# Nanobody mutants at the surface of EngB

The target is the probable GTP-binding protein EngB from the Terrabacteria group.

Target sequence: MEVHNVELQISAVRPDQYPEQGYPEIALVGRSNVGKSSLTNTLINRKSYARTSSQPGKTQTLNFYRVEDQLFFVDVPGYGYAKVSQKEREKWGKMIEKYITSRKELKGVISLVDARHEPTDDDITMYQYLRYYDIPVLVVATKSDKIARGKWNQHESKIKKALDFDGSSAFQMFSAQTKMGKEEVWKWIEDRMGE

Starting nanobody, numbered sequentially: QLQLVESGGGLVQAGGSLRLSCTASGFAILMGWFRQGPGKEREFVASIISKGLTIYYADSVKGRFTISRDNAKNTLYLQMNSLKSEDTAVYYCAATTAWGNLELDRESPYDYWGKGTRVTVSS

In silico complex, binder last:
Amino acid sequence: MEVHNVELQISAVRPDQYPEQGYPEIALVGRSNVGKSSLTNTLINRKSYARTSSQPGKTQTLNFYRVEDQLFFVDVPGYGYAKVSQKEREKWGKMIEKYITSRKELKGVISLVDARHEPTDDDITMYQYLRYYDIPVLVVATKSDKIARGKWNQHESKIKKALDFDGSSAFQMFSAQTKMGKEEVWKWIEDRMGE
Amino acid sequence: QLQLVESGGGLVQAGGSLRLSCTASGFAILMGWFRQGPGKEREFVASIISKGLTIYYADSVKGRFTISRDNAKNTLYLQMNSLKSEDTAVYYCAATTAWGNLELDRESPYDYWGKGTRVTVSS
């Protein structure tokens, strides 16, 4: 998709705040600092429009970015942030559960993992959670420019094994630095929008 | 509102085996077993996240008990082998849908609890 127009339309914590346009939605999930904002900015041809991780004490929200009046990117607050209380993490979990289970406009989720490391327990739990609800998933392994090209298949295989990867899910190595994988991610998004 | 229903409790002789089941009405991120013996405080037994990537056992049951789960059936299991009289207790299934780093061996993360199933180990 050629992207010229993007707007943060709403930051929501409850279903009654979700947008009413009826556009297809693609959510982005991942551990804090996995590169979710960098992926988002790469997809929309911006340097710093989508912001990096929120600070402790700020309200955690779903951020709905309207793209070309055709699509929402739903930026989900990163999981695993060390300075968040257990009570705040419980609120985060309930907010995400309500979105995932009730939102018909949700067409798929991009689940980010760091290509350099095995998925964390949180990464694996997120993937299994989405698959339990039959949500289409693209796993994007970020920061692939930090891995020798000859080792990419090895890293992909380890990540897929750790996730107990479902054959109906998709996988993509990605680098915001080089923009490698951008076109492939957009193709997956566009396929979901047509559903 | 996640609902949990335990089954499989009963009377068993020392050295015997028993398998407990807990059926949940939906997906739970963290599931665990707790038990309360006669005149004792409720204590942690075992916990599991997702498909068993993180499993934690109380020291008193390590090597004898095995926790597992079937996410397709939303069912948690506890295989109890080499049972001792001190294993006599009401066993509670517990779960949470909360996300993130959780204290796996504490009660505070668990929002949902079953009514329990009684296990009696006779000599």

All structures and binding changes described here are computational predictions, not experimental observations.

## CDR2 and the neighboring loops

Q: In the starting design, our first reference, Lys51 of CDR2 forms a salt bridge with target Asp164. What does K51S do?

A: It is predicted to boost binding, and the mutant becomes the reference. Ser51 hydrogen-bonds to target Asp121, rests against Ile124 and makes a backbone hydrogen bond to Gln128. Binder Ser50 gains bonds to target Thr125 and Gln128. A short side chain probably lets the loop settle against this helix.

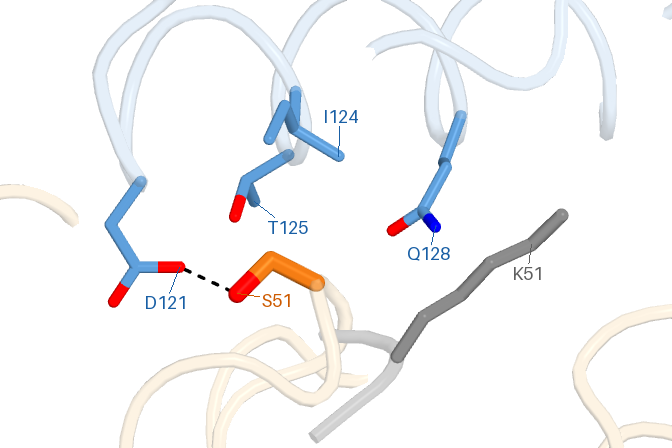
K51S near target Asp121, Ile124 and Gln128, with the old binder laid onto the new pose (old side chain gray, new orange, target residues blue). Only one of the repeated predictions is pictured each time, with dashes for its possible hydrogen bonds; a bond that most other predictions lack is treated as absent in the text.

Q: Binder Phe27 in CDR1 lies against target Gln128, Tyr129, Tyr132 and Tyr133, while Pro109 in CDR3 grazes target Gln86. How does F27R+P109N fare?

A: The modelled interface deteriorates sharply, and the reference stays. The mutant cannot be placed reliably, so its contacts are unknown. Putting a charge among the tyrosines is a plausible cause, but neither mutation is tested alone.

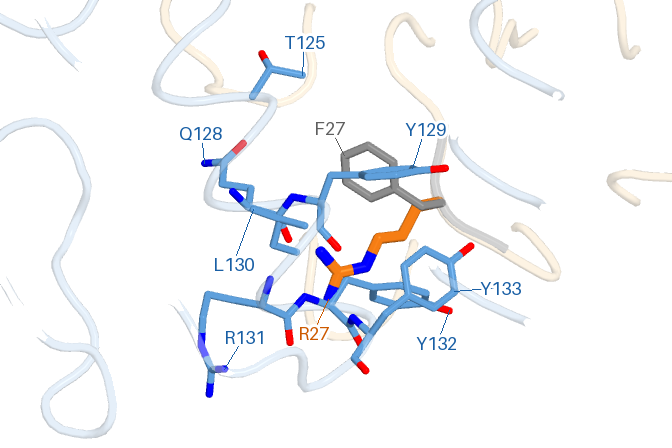
F27R laid onto the earlier design's pose, near target Gln128, Tyr129, Tyr132 and Tyr133.

## CDR3 and the target helix around Arg89

Q: Binder Asp111 sits close to target Glu90. What follows from D111S?

A: The modelled interface improves, and the mutation is kept. Ser111 makes no stable target contact in this mutant, so the benefit likely comes from removing repulsion between two negative charges.

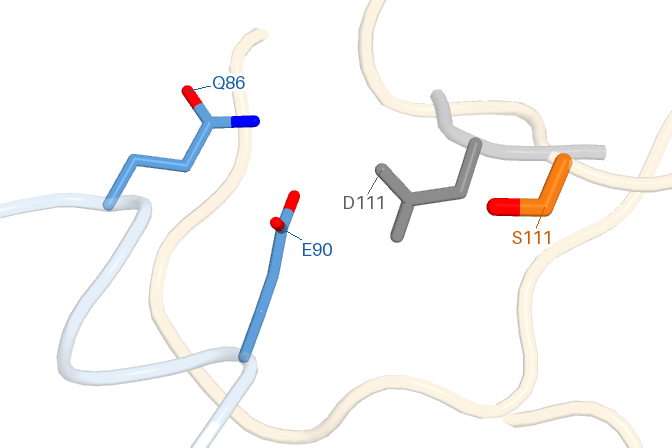
D111S beside target Gln86 and Glu90.

Q: Binder Pro109 only brushes target Gln86. What happens with P109E?

A: This mutation is predicted to boost binding and joins the reference. Glu109 forms a salt bridge with target Arg89 and a backbone hydrogen bond to Gln86. Binder Gly100, Asn101 and Ser111 also gain hydrogen bonds, suggesting that the charge pair helps seat the whole loop.

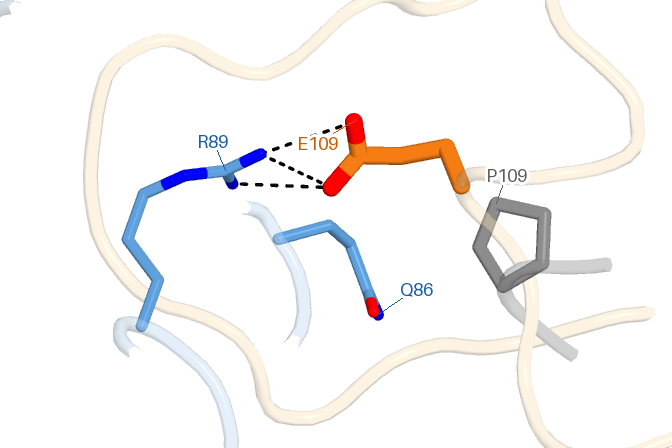
P109E with target Gln86 and Arg89.

## The two helical patches and their margins

Q: Binder Ser51 touches target Asp121 and Ile124, and binder Ala98 nestles against target Arg89 and Glu90. What is the effect of S51Y+A98S?

A: The pair is predicted to diminish binding greatly and is dropped. No dependable bound arrangement emerges. Tyrosine may be too bulky for the space serine occupies, although S51Y is never tested alone.

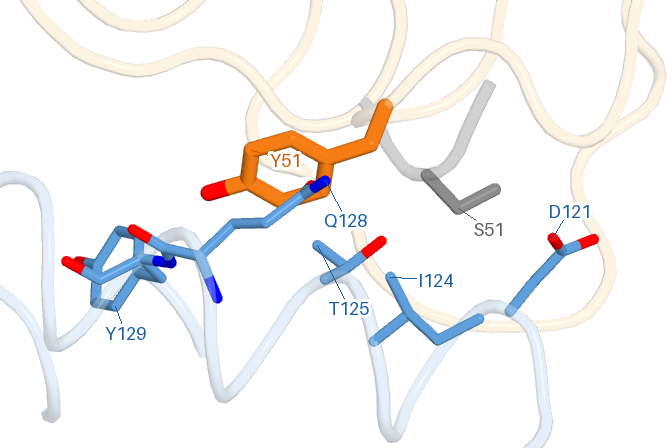
S51Y laid onto the earlier design's pose, near target Asp121, Ile124 and Gln128.

Q: Binder Ile49 lightly touches target Asp121 and Thr125. How does I49T compare?

A: Predicted binding is about the same, so the reference stands. Thr49 hydrogen-bonds to target Asp121, but binder Ser50 loses its backbone bond to target Gln128 and binder Ser51 loses some packing. These changes may cancel.

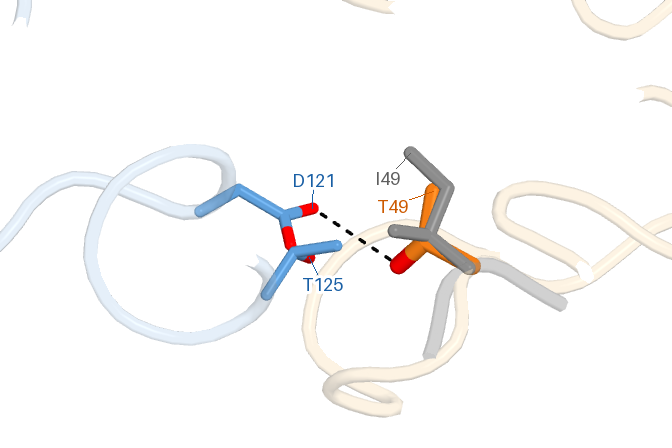
I49T next to target Asp121 and Thr125.

Q: Binder Leu30 in CDR1 has no lasting contact with the target. What does L30G do?

A: The modelled interface holds level, and the mutation is set aside. Gly30 makes no steady contact either. Nearby, binder Ile49 gains packing and Ser50 loses a backbone hydrogen bond, perhaps an even trade.

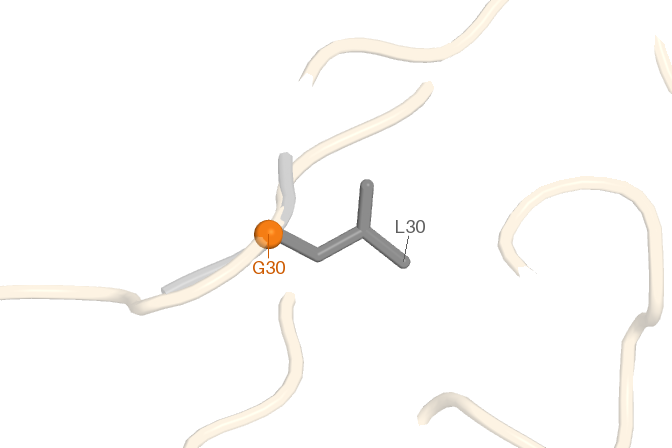
L30G, with no target residue near enough to draw.

Q: Binder Ser108 skims target Gln86. What comes of S108T?

A: Predicted binding hardly moves, and serine stays. Thr108 skims the same residue, so its extra methyl group apparently finds nothing to fill.

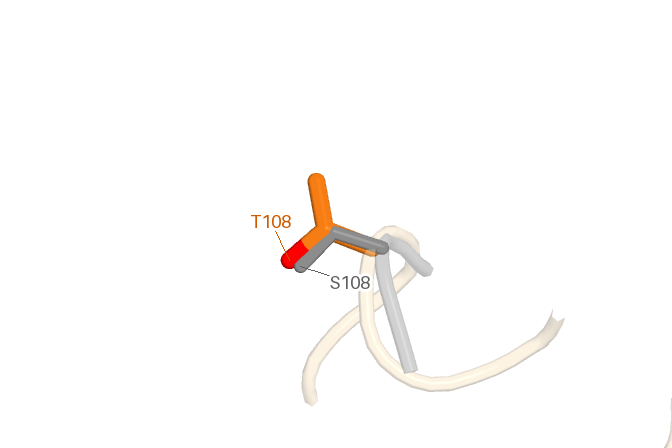
S108T, with no target residue within drawing range.

Q: Binder Ala98 sits against target Arg89 and Glu90. How does A98S fare alone?

A: The modelled interface deteriorates, so alanine is retained. Ser98 only just reaches target Glu90. Binder Gly100, Asn101 and Ser111 lose hydrogen bonds, though Ser108 gains one. A hydroxyl probably suits this close packing less well and shifts CDR3. The loss is smaller than with S51Y+A98S, suggesting that Tyr51 adds harm there.

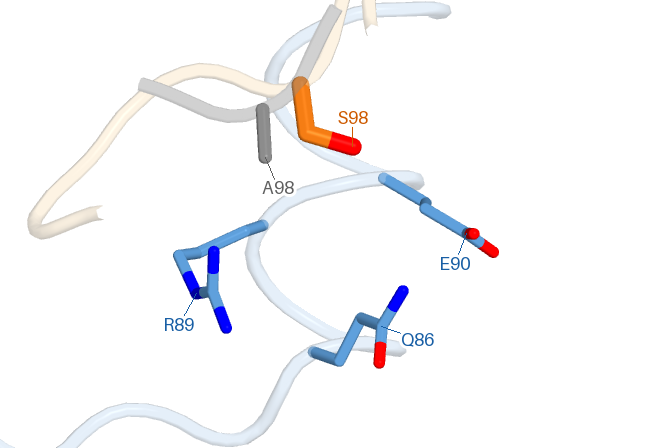
A98S among target Gln86, Arg89 and Glu90.

Q: Binder Phe27 leans on target Gln128, Tyr129 and Tyr132. What does F27Y change?

A: There is little predicted change in binding, and phenylalanine remains. Tyr27 contacts target Tyr129, Tyr132 and Tyr133, and binder Ile29 reaches target Tyr129. Binder Ser50, however, loses its hydrogen bonds to target Thr125 and Gln128, which may offset the new packing.

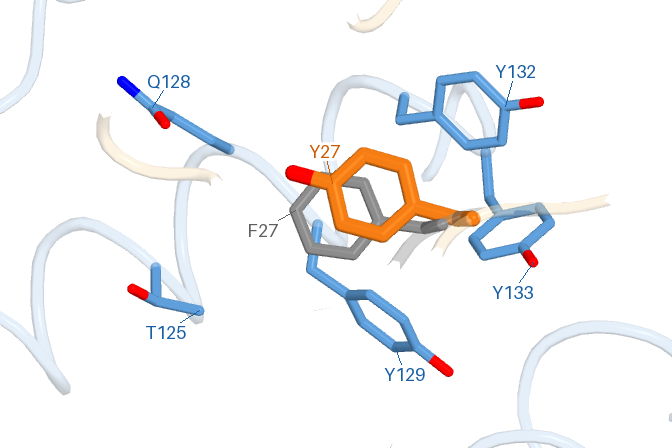
F27Y with target Gln128, Tyr129, Tyr132 and Tyr133.

Q: Binder Gly100 makes a backbone hydrogen bond to target Arg89. What is the result of G100F?

A: The modelled interface is about as good as before, and the reference is unchanged. Phe100 keeps the bond and adds packing against target Tyr79, Gly80, Val84, Arg89 and Trp92. The contacts do not explain why this brings no gain.

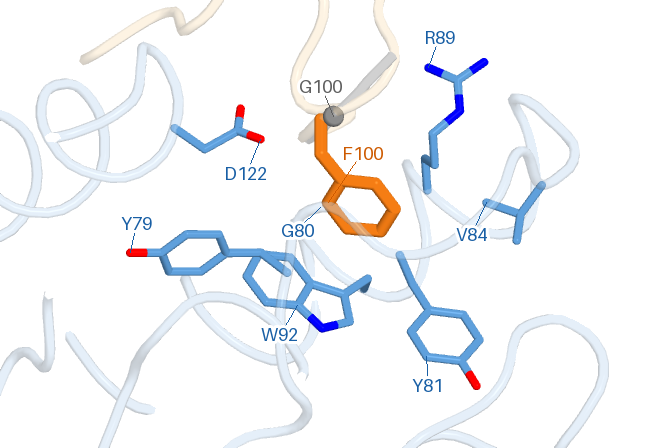
G100F amid target Tyr79, Gly80, Val84, Arg89 and Trp92.

## CDR1 and CDR2 along the target helix around Thr125

Q: Binder Ile29 rests on target Thr125. How does I29T fare?

A: It is predicted to boost binding and is carried forward. Thr29 keeps that contact, while binder Ile49 now presses against target Asp121 and binder Trp99 gains a backbone-to-backbone hydrogen bond with target Arg89. The smaller side chain may let the adjacent loops fit more closely.

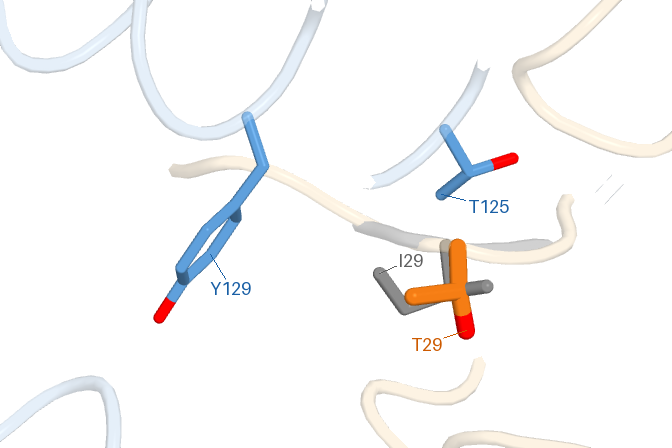
I29T near target Thr125 and Tyr129.

Q: With binder Ile49 now against target Asp121, what does I49T do?

A: Predicted binding again stays level, and the mutation is not adopted. Thr49 hydrogen-bonds to target Asp121, but binder Ser51 loses its packing there and binder Asn71 loses a bond to target Gln128, possibly balancing the gain.

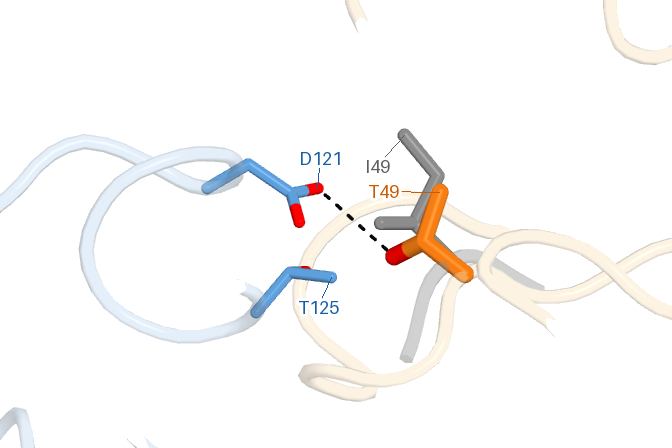
I49T facing target Asp121 and Thr125.

Q: Binder Leu30 still lacks a steady target contact, and Ile49 still lies against target Asp121. What about L30G+I49T?

A: The modelled interface improves, and both mutations enter the reference. Thr49 both hydrogen-bonds to and packs against target Asp121, while Gly30 has no stable partner. Binder Asn71 and Asn74 lose hydrogen bonds, so the contacts do not clearly explain the gain. Glycine may loosen CDR1 enough to help threonine fit. However, L30G is tested alone only before I29T, so the credit cannot be divided.

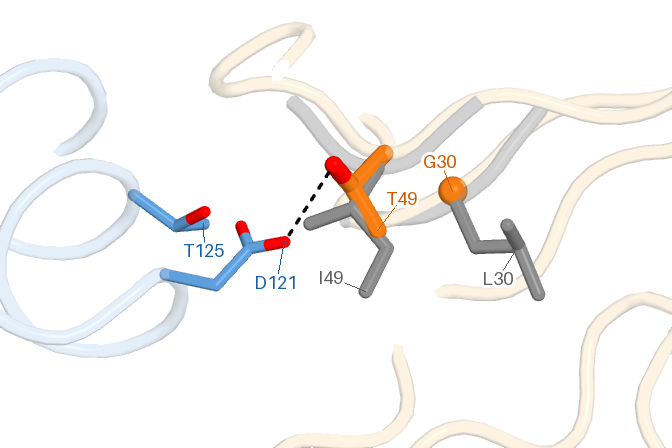
L30G+I49T with target Asp121 and Thr125.

Q: Binder Gly26 makes glancing contact with target Tyr132. What follows from G26K?

A: Binding is predicted to be essentially unchanged, and glycine stays. Lys26 forms a salt bridge with target Glu97. At the interface margin, such a pair may barely repay the cost of shedding water and ordering a long side chain.

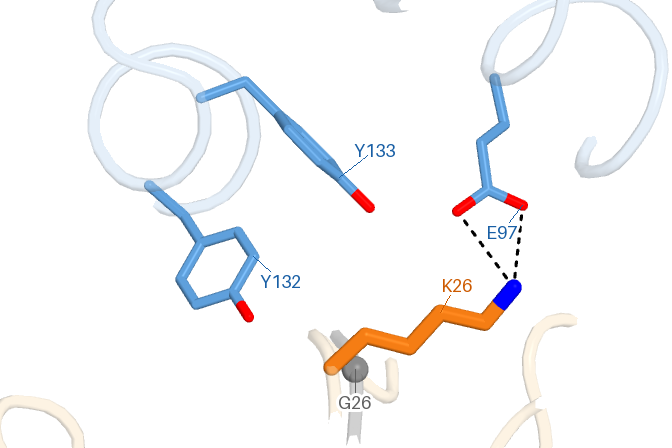
G26K near target Glu97, Tyr132 and Tyr133.

Q: Binder Phe27 now contacts target Thr125, Gln128, Tyr129 and Tyr132. What does F27Y do in this setting?

A: Here it is predicted to diminish binding, and it is not kept. Tyr27 loses the contact with target Thr125. Binder Ser50 and Ser51 lose hydrogen bonds to target Gln128, although other bonds appear. Both F27Y mutants disturb bonding between CDR2 and target Gln128, but this one gains no packing against target Tyr133, which may explain the difference.

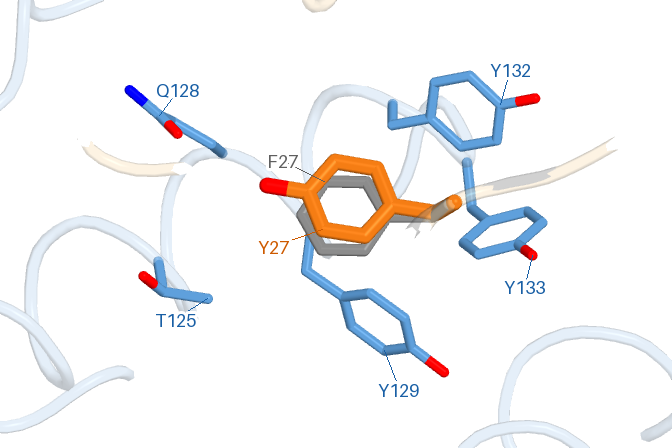
F27Y alongside target Thr125, Gln128, Tyr129 and Tyr132.

## The whole interface

The best design carries I29T+L30G+I49T+K51S+P109E+D111S. Its interface is modelled with confidence and improves greatly on that of the starting design.

Final sequence: QLQLVESGGGLVQAGGSLRLSCTASGFATGMGWFRQGPGKEREFVASITSSGLTIYYADSVKGRFTISRDNAKNTLYLQMNSLKSEDTAVYYCAATTAWGNLELDRESEYSYWGKGTRVTVSS

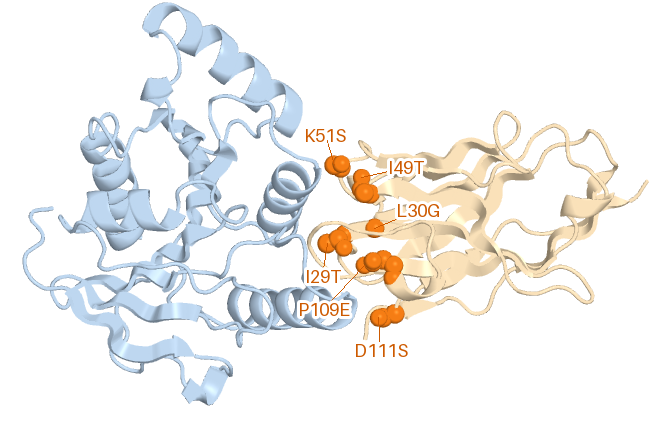
The final complex, with the target pale blue, the binder pale orange and side chains that differ from the start as orange spheres.

Along the target helix from Asp121 to Tyr132, the predictions favor phenylalanine at binder position 27, against the tyrosines, and small polar residues at 29, 50 and 51. Threonine at 49 is favored in combination with glycine at 30. Binder Thr49, Ser51 and Thr54 all hydrogen-bond to target Asp121, while binder Leu53 covers target Ile124.

In CDR3, the favored design keeps Ala98 for close packing and Trp99, never varied here, against target Trp92, Thr125, Met126 and Tyr129. The predictions prefer glutamate at binder position 109, opposite target Arg89, and neutral serine at 111, near target Glu90.

They argue against an acid at binder position 111, serine at 98 and tyrosine at 27, and less certainly against arginine at 27 or bulk at 51. Extra contacts from larger residues at 26 and 100 bring no predicted advantage.